# Substitutions in a minibinder against a Chloroflexota SHSP domain-containing protein

The target, an SHSP domain-containing protein from Chloroflexota: MRMRYRSVTYRYTDGSGQQLQRHYRQLLQEVLWQSQQALLQHSEVWRPPADIRESAEQVVVKIELAGMSEDEINVTLYEDALVVSGERRDDNEDRENLYYQEAQIRYGPFRLEVFIPSPIDREAVTARYENGFLWVTLPKLPATHSEPQRVQVRQSATEK

The starting design, an 81-residue helical minibinder: GDLELEAIGKAAEFLKALPEEGIDEDASFELRRKVFKALMSDLSPDEYRDVFDELIDQAAESERVSGVLRELRDLQVAIAQ

Co-folded model of the target and the binder:
Amino acid sequence: MRMRYRSVTYRYTDGSGQQLQRHYRQLLQEVLWQSQQALLQHSEVWRPPADIRESAEQVVVKIELAGMSEDEINVTLYEDALVVSGERRDDNEDRENLYYQEAQIRYGPFRLEVFIPSPIDREAVTARYENGFLWVTLPKLPATHSEPQRVQVRQSATEK
Amino acid sequence: GDLELEAIGKAAEFLKALPEEGIDEDASFELRRKVFKALMSDLSPDEYRDVFDELIDQAAESERVSGVLRELRDLQVAIAQ
């Protein structure tokens, strides 16, 4: 499954320096997502497919994790990362007359790491498991806000 | 530009080096998290130096990992200037 938010975010351009920084960060995010394959070559931990979508207001992560109950899925939020982990048990029984012709469904321990560089309102994060998909919604913190400032009232300077 | 592509290549090299150098999984996750947070941040050249110098010290037991981090630091500093 392709990560759709990367293709969408390449469209907007506002100039040289800021456009390059957005493209650079988008490509780095792609390297992060693609790097999971190399890490898994040295472990028995599989990576669930996931879609990551982002707007100005939130990040939504949709993870394909059929055949589990919600208490078997661990969701841990770090300041800058979401980690989804657990173990999906193989429910296929060995039977004398059944031989694998194809085996593509992944079982065993799994781990998904999603790095989220935007500040997240941690108290508003929700997770739900529905129809074999885990949905994690991470609302962003508002952009910087100004604190009220006192304005000095000054008398006009002497007339000249 | 060429610096950004080179930095992306160094980030990929960093990720590849961690399991090949046998870095502990918990240490690997912490290094990866901190490196990508720094790369995604809009820091000044001096702030990039400070952040990456700490990460290089944390990775000092592996010359390969700390070396890649030094190259990545230098690239990020140049990009930020």

The site has two parts. A helical stretch of the target presents Tyr24, Leu27, Leu28, Val31, Leu32 and Leu39, while neighbouring strands present Tyr78, Val83, Glu113 and Phe115, with the acidic loop residues Glu79 and Asp80 alongside. The binder's first helix lies against the helical stretch, its second spans both parts, and its fourth reaches Tyr24.

All structures and outcomes here come from computer prediction, not from experiments.

## 1. Aspartate in place of Phe29

Binder Phe29, on helix 2, rests against target Tyr78, Val83, Glu113 and Phe115. With aspartate there, predicted binding is greatly reduced, and the starting design remains the running best. The binder can no longer be placed reliably on the target. The likely cause is the loss of a large nonpolar ring, made worse by a negative charge near Glu113.

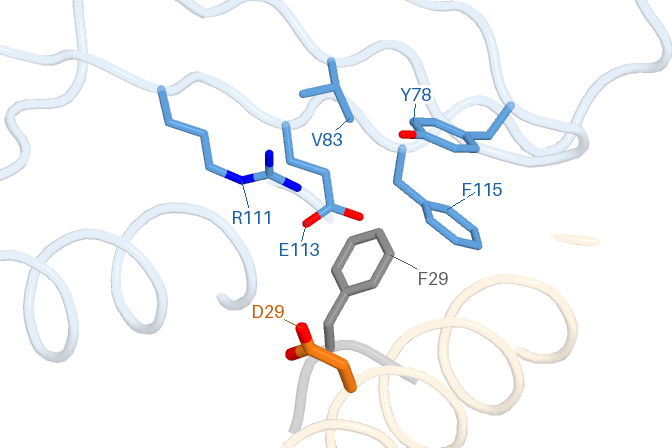
Aspartate (orange) in place of binder Phe29 (gray), with target Tyr78, Val83, Glu113 and Phe115 in blue. These views use one predicted model apiece and draw its polar contacts as dashes; the text counts only contacts that most of the models share.

## 2. Methionine in place of Gln76

Binder Gln76, on helix 4, lies against target Tyr24 and hydrogen-bonds to it. The methionine candidate is a better predicted binder and becomes the running best. Met76 makes no lasting target contact. Binder Ala7 and Ile79 also leave Tyr24, and binder Ser41 loses its backbone hydrogen bond to target Arg25. These losses do not explain the gain.

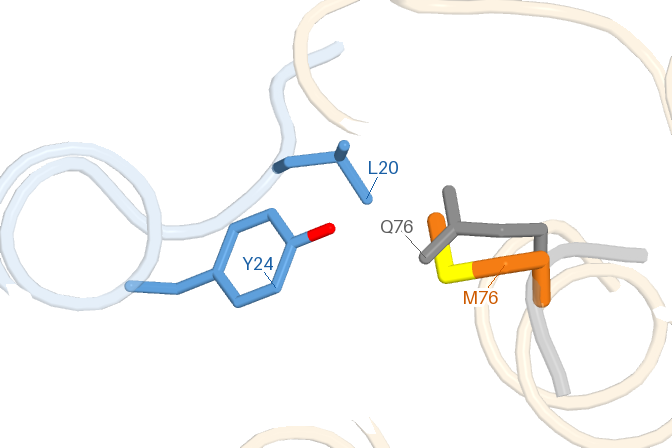
Methionine in place of binder Gln76, with target Leu20 and Tyr24.

## 3. Lysine in place of Leu39

The binder's Leu39, on helix 2, sits against target Leu28. Lysine here is expected to hurt, so leucine stays. The lysine still reaches Leu28, but binder Ile8 no longer does. A charged, flexible side chain probably fits this nonpolar cluster less well than a branched hydrocarbon.

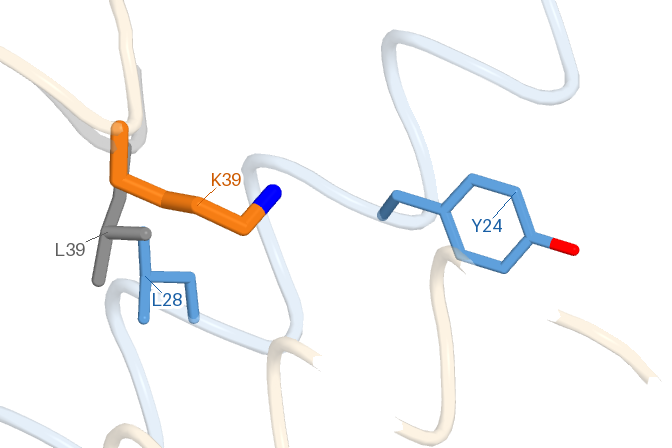
Lysine in place of binder Leu39, with target Tyr24 and Leu28.

## 4. Glutamine in place of Lys16 and alanine in place of Pro19

Both positions are on binder helix 1. Lys16 has no consistent partner, while Pro19 touches target Leu39 and His42. The pair outperforms the running best in silico, and both substitutions are carried forward.

Gln16 likewise has no partner, and Ala19 keeps only the Leu39 contact. Binder Phe29 gains target Ala81, while binder Phe36 loses target Gln29 and Phe115. Alanine may help by restoring the backbone NH that a helix normally uses and proline lacks, but neither substitution is tested alone.

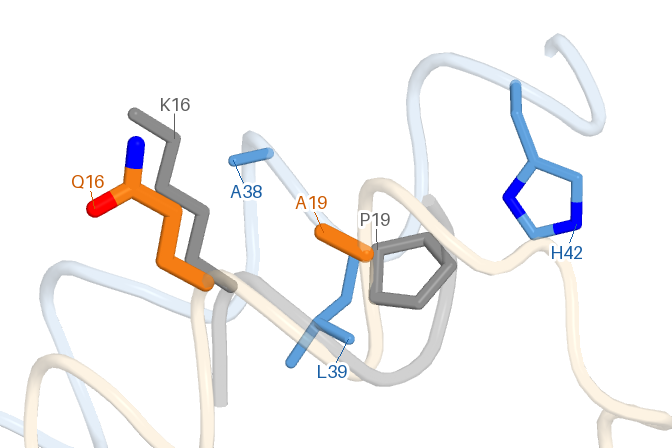
Alanine in place of binder Pro19 and glutamine in place of Lys16, with target Ala38, Leu39 and His42.

## 5. Lysine in place of Leu39, in the new background

Binder Leu39 now makes a backbone hydrogen bond to target Tyr24 as well as touching Leu28. With lysine, predicted binding is again reduced, and the candidate is dropped. Lys39 keeps Leu28, but the hydrogen bond to Tyr24 now comes from binder Gly1, and binder Phe29 loses target Ala81. Binder Ile8 again parts from Leu28, which supports the idea that lysine disturbs this cluster.

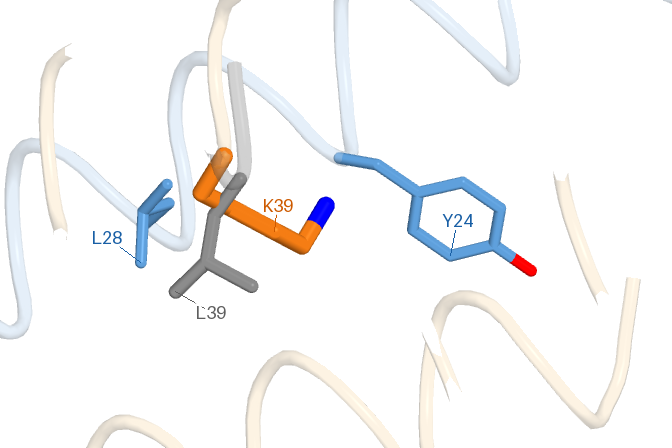
Lysine in place of Leu39 in the updated binder, with target Tyr24 and Leu28.

## 6. Glycine in place of Ala12

Binder Ala12, on helix 1, only grazes target Val31. Predicted binding is essentially unchanged with glycine, and the running best keeps alanine. Gly12 is similarly peripheral to Val31, so the methyl group seems to add little.

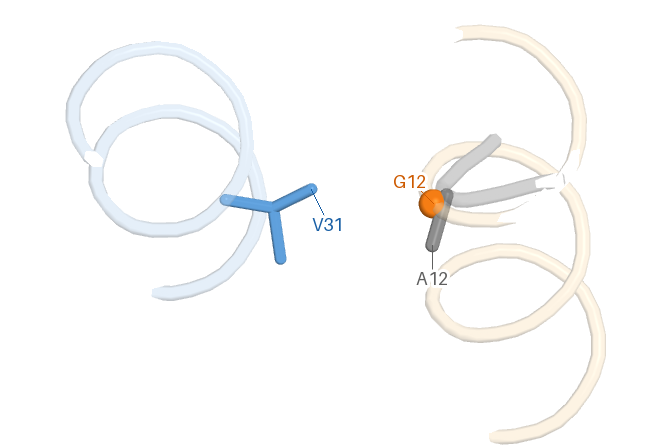
Glycine in place of binder Ala12, with target Val31.

## 7. Glycine in place of Leu15

One turn along helix 1, binder Leu15 nestles against target Val31, Leu32 and Ser35. This candidate is a poorer predicted binder and is set aside. Gly15 merely brushes Ser35. Binder Phe36 picks up Val31, and binder Met40 stops leaning on target Arg25. Removing the side chain probably leaves a nonpolar gap that its neighbours cannot fill.

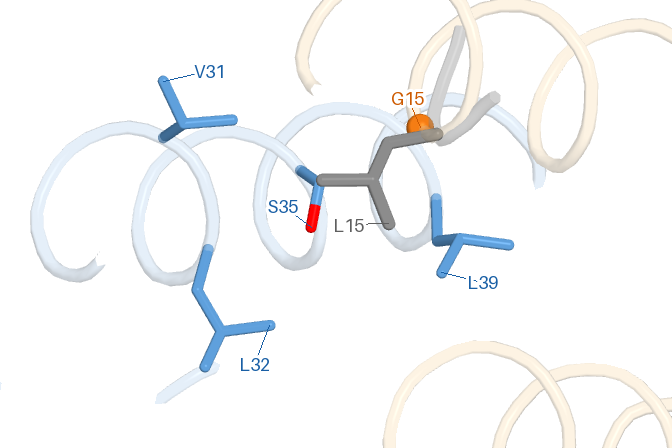
Glycine in place of binder Leu15, with target Val31, Leu32, Ser35 and Leu39.

## 8. Asparagine in place of Ala19 and alanine in place of Phe29

Binder Ala19 touches target Leu39, and binder Phe29 covers target Tyr78, Ala81, Val83, Glu113 and Phe115. Together the substitutions are expected to reduce affinity sharply, and neither is kept.

Asn19 retains Leu39 and adds a hydrogen bond to target Ser35, but Ala29 holds none of the ring's contacts. The binder shifts, with its Arg32 moving from target Leu39 to Leu32. Given candidate 1, the missing ring is the likelier cause, though asparagine may contribute.

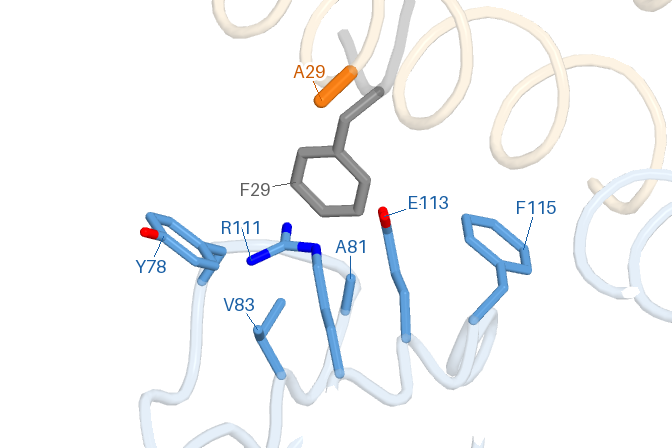
Alanine in place of binder Phe29, with target Tyr78, Ala81, Val83, Glu113 and Phe115.

## 9. Methionine in place of Leu18

Binder Leu18, on helix 1, makes only glancing contact with target Leu39. Methionine makes no clear difference to predicted binding and is not adopted. Its contact is just as light, consistent with swapping similar nonpolar residues at the rim of an interface.

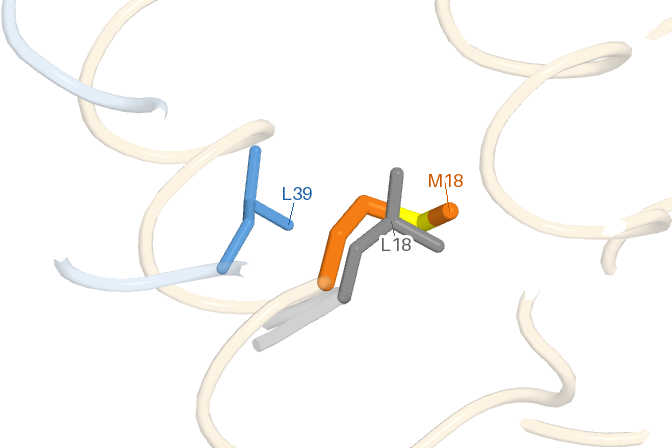
Methionine in place of binder Leu18, with target Leu39.

## 10. Tyrosine in place of Leu15 and asparagine in place of Met76

Binder Leu15 meets target Val31, Leu32 and Ser35, while binder Met76 just skims target Tyr24. The candidate underperforms badly in silico, so the running best stands.

Tyr15 trades Val31 for target Gln36, and Asn76 stays at the fringe of Tyr24. Contacts rearrange along both main helices, with binder Phe36 losing target Leu28, for example. The larger, more polar tyrosine may fit poorly, but position 76 mattered in candidate 2, so either substitution could be responsible.

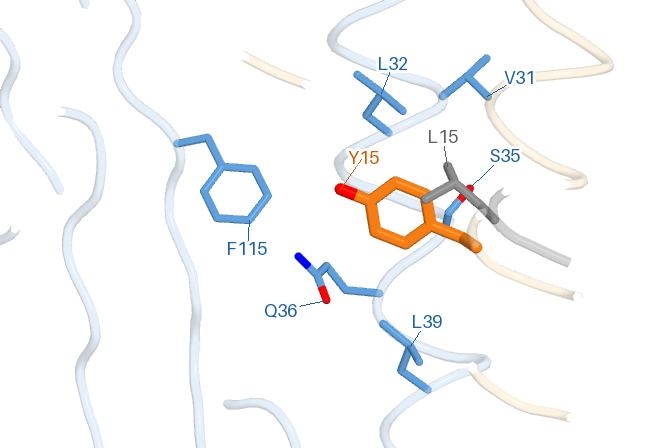
Tyrosine in place of binder Leu15, with target Val31, Leu32, Ser35 and Gln36.

## 11. Isoleucine in place of Leu72

Binder Leu72, on helix 4, has no persistent contact with the target. Predicted binding stays about level, and leucine is retained. Ile72 is also away from the interface, which probably explains the tolerance. Binder Phe29 loses target Ala81 at no evident cost.

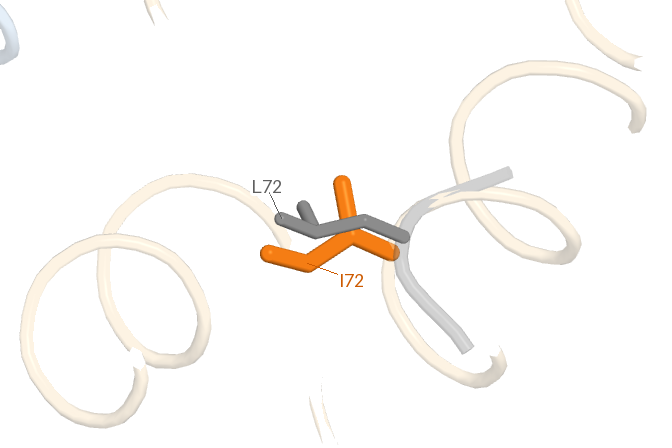
Isoleucine in place of binder Leu72, with no target residue near enough to show.

## 12. Glutamate in place of Arg32

Binder Arg32, on helix 2, lies along target Leu39 and forms a salt bridge with target Glu113. Reversing its charge is expected to hurt severely, so arginine stays. Glu32 touches target Leu32 instead and puts its carboxylate close to Glu113. Turning an attraction into a repulsion is the likely reason.

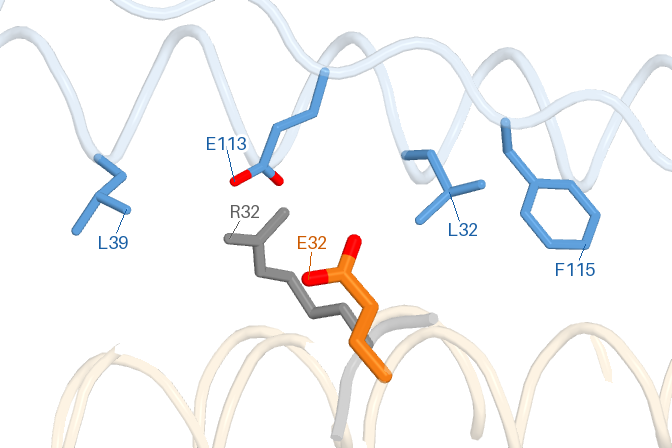
Glutamate in place of binder Arg32, with target Leu32, Leu39, Glu113 and Phe115.

## 13. Glycine in place of Arg32 and histidine in place of Lys37

Binder Arg32 touches target Leu39 and pairs with Glu113, while Lys37, on the same binder helix, forms a salt bridge with target Glu79. The result is a far poorer predicted binder and is discarded. No dependable binding arrangement emerges, so there are no new contacts to read. Lost charge pairing is a plausible cause, and glycine may also loosen the helix, but the substitutions' effects cannot be separated.

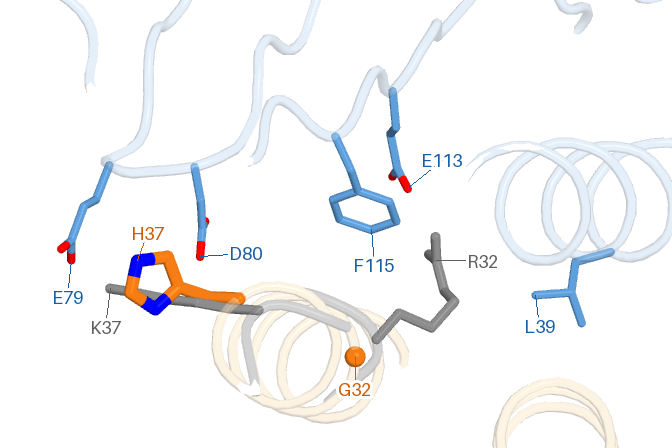
Glycine in place of binder Arg32 and histidine in place of Lys37, with target Leu39, Glu79, Asp80 and Glu113.

## 14. Phenylalanine in place of Leu15 and valine in place of Asp42

Binder Leu15 contacts target Val31, Leu32 and Ser35. Asp42, in a binder loop, paired with target Arg25 at the start but now has no regular partner. Predicted binding is reduced, and neither substitution goes forward.

Phe15 keeps leucine's partners, Val42 finds none, and binder Phe36 gains target Gln29, Phe115 and Pro117. The contacts therefore do not account for the decline. The ring may be too bulky, or valine may suit the loop poorly.

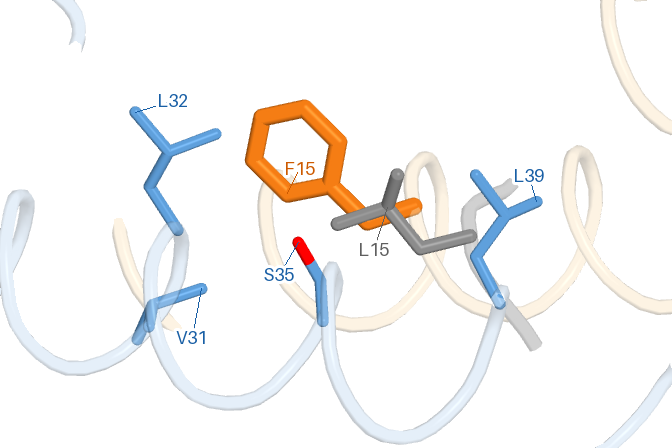
Phenylalanine in place of binder Leu15, with target Val31, Leu32, Ser35 and Leu39.

## 15. Threonine in place of Arg33

Binder Arg33, on helix 2, stretches across target Tyr78, Asp80 and Phe115 and forms a salt bridge with Asp80. Threonine is expected to enhance affinity, and this candidate becomes the running best.

Thr33 only grazes target Ala81 and Phe115. However, binder Phe36 regains Phe115 and binder Lys37 settles against Asp80, although binder Arg32 now sits near the like-charged target Arg111. The shorter side chain may give its neighbours room to fit better.

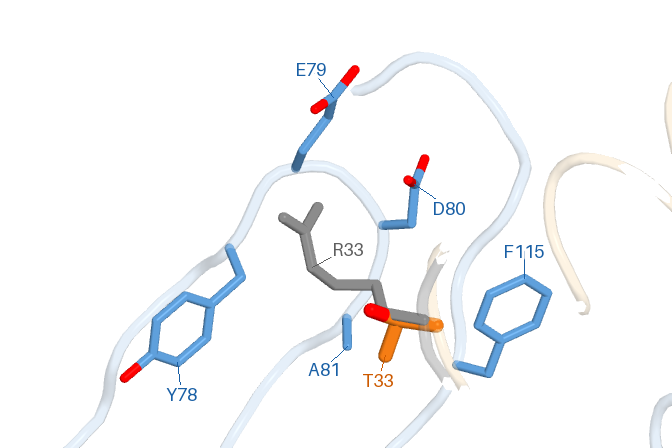
Threonine in place of binder Arg33, with target Tyr78, Asp80, Ala81 and Phe115.

## The best design and what the target favors

Candidate 15 is the best overall, carrying Gln16, Ala19, Thr33 and Met76. It is a far better predicted binder than the start, with a confidently modelled interface.

Its sequence: GDLELEAIGKAAEFLQALAEEGIDEDASFELRTKVFKALMSDLSPDEYRDVFDELIDQAAESERVSGVLRELRDLMVAIAQ

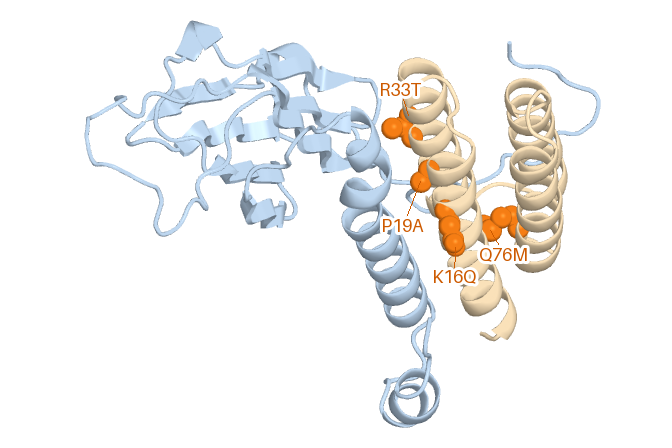
The whole final complex, with the target pale blue, the binder pale orange and the side chains that differ from the start as orange spheres.

The predictions most strongly favor keeping a large nonpolar ring at binder position 29, against the target's strands, and arginine at 32, opposite target Glu113. Along the target helix, they prefer leucine at binder positions 15 and 39. Binder Glu4, Ile8, Phe36 and Met40 complete the packing, and Lys37 ends up paired with target Asp80, though none of these is varied alone.

Around that core, the predictions favor threonine over arginine at binder position 33, methionine over glutamine at 76, and Ala19 together with Gln16. They are indifferent to the modest substitutions tried at 12, 18 and 72.

They disfavor acidic residues at binder positions 29 and 32, lysine at 39 and glycine at 15. Alanine at 29, glycine at 32 and aromatics at 15 also look unfavorable, but only paired substitutions support that. Extra contacts alone are a poor guide here, since predicted binding can improve as contacts disappear and decline as they form.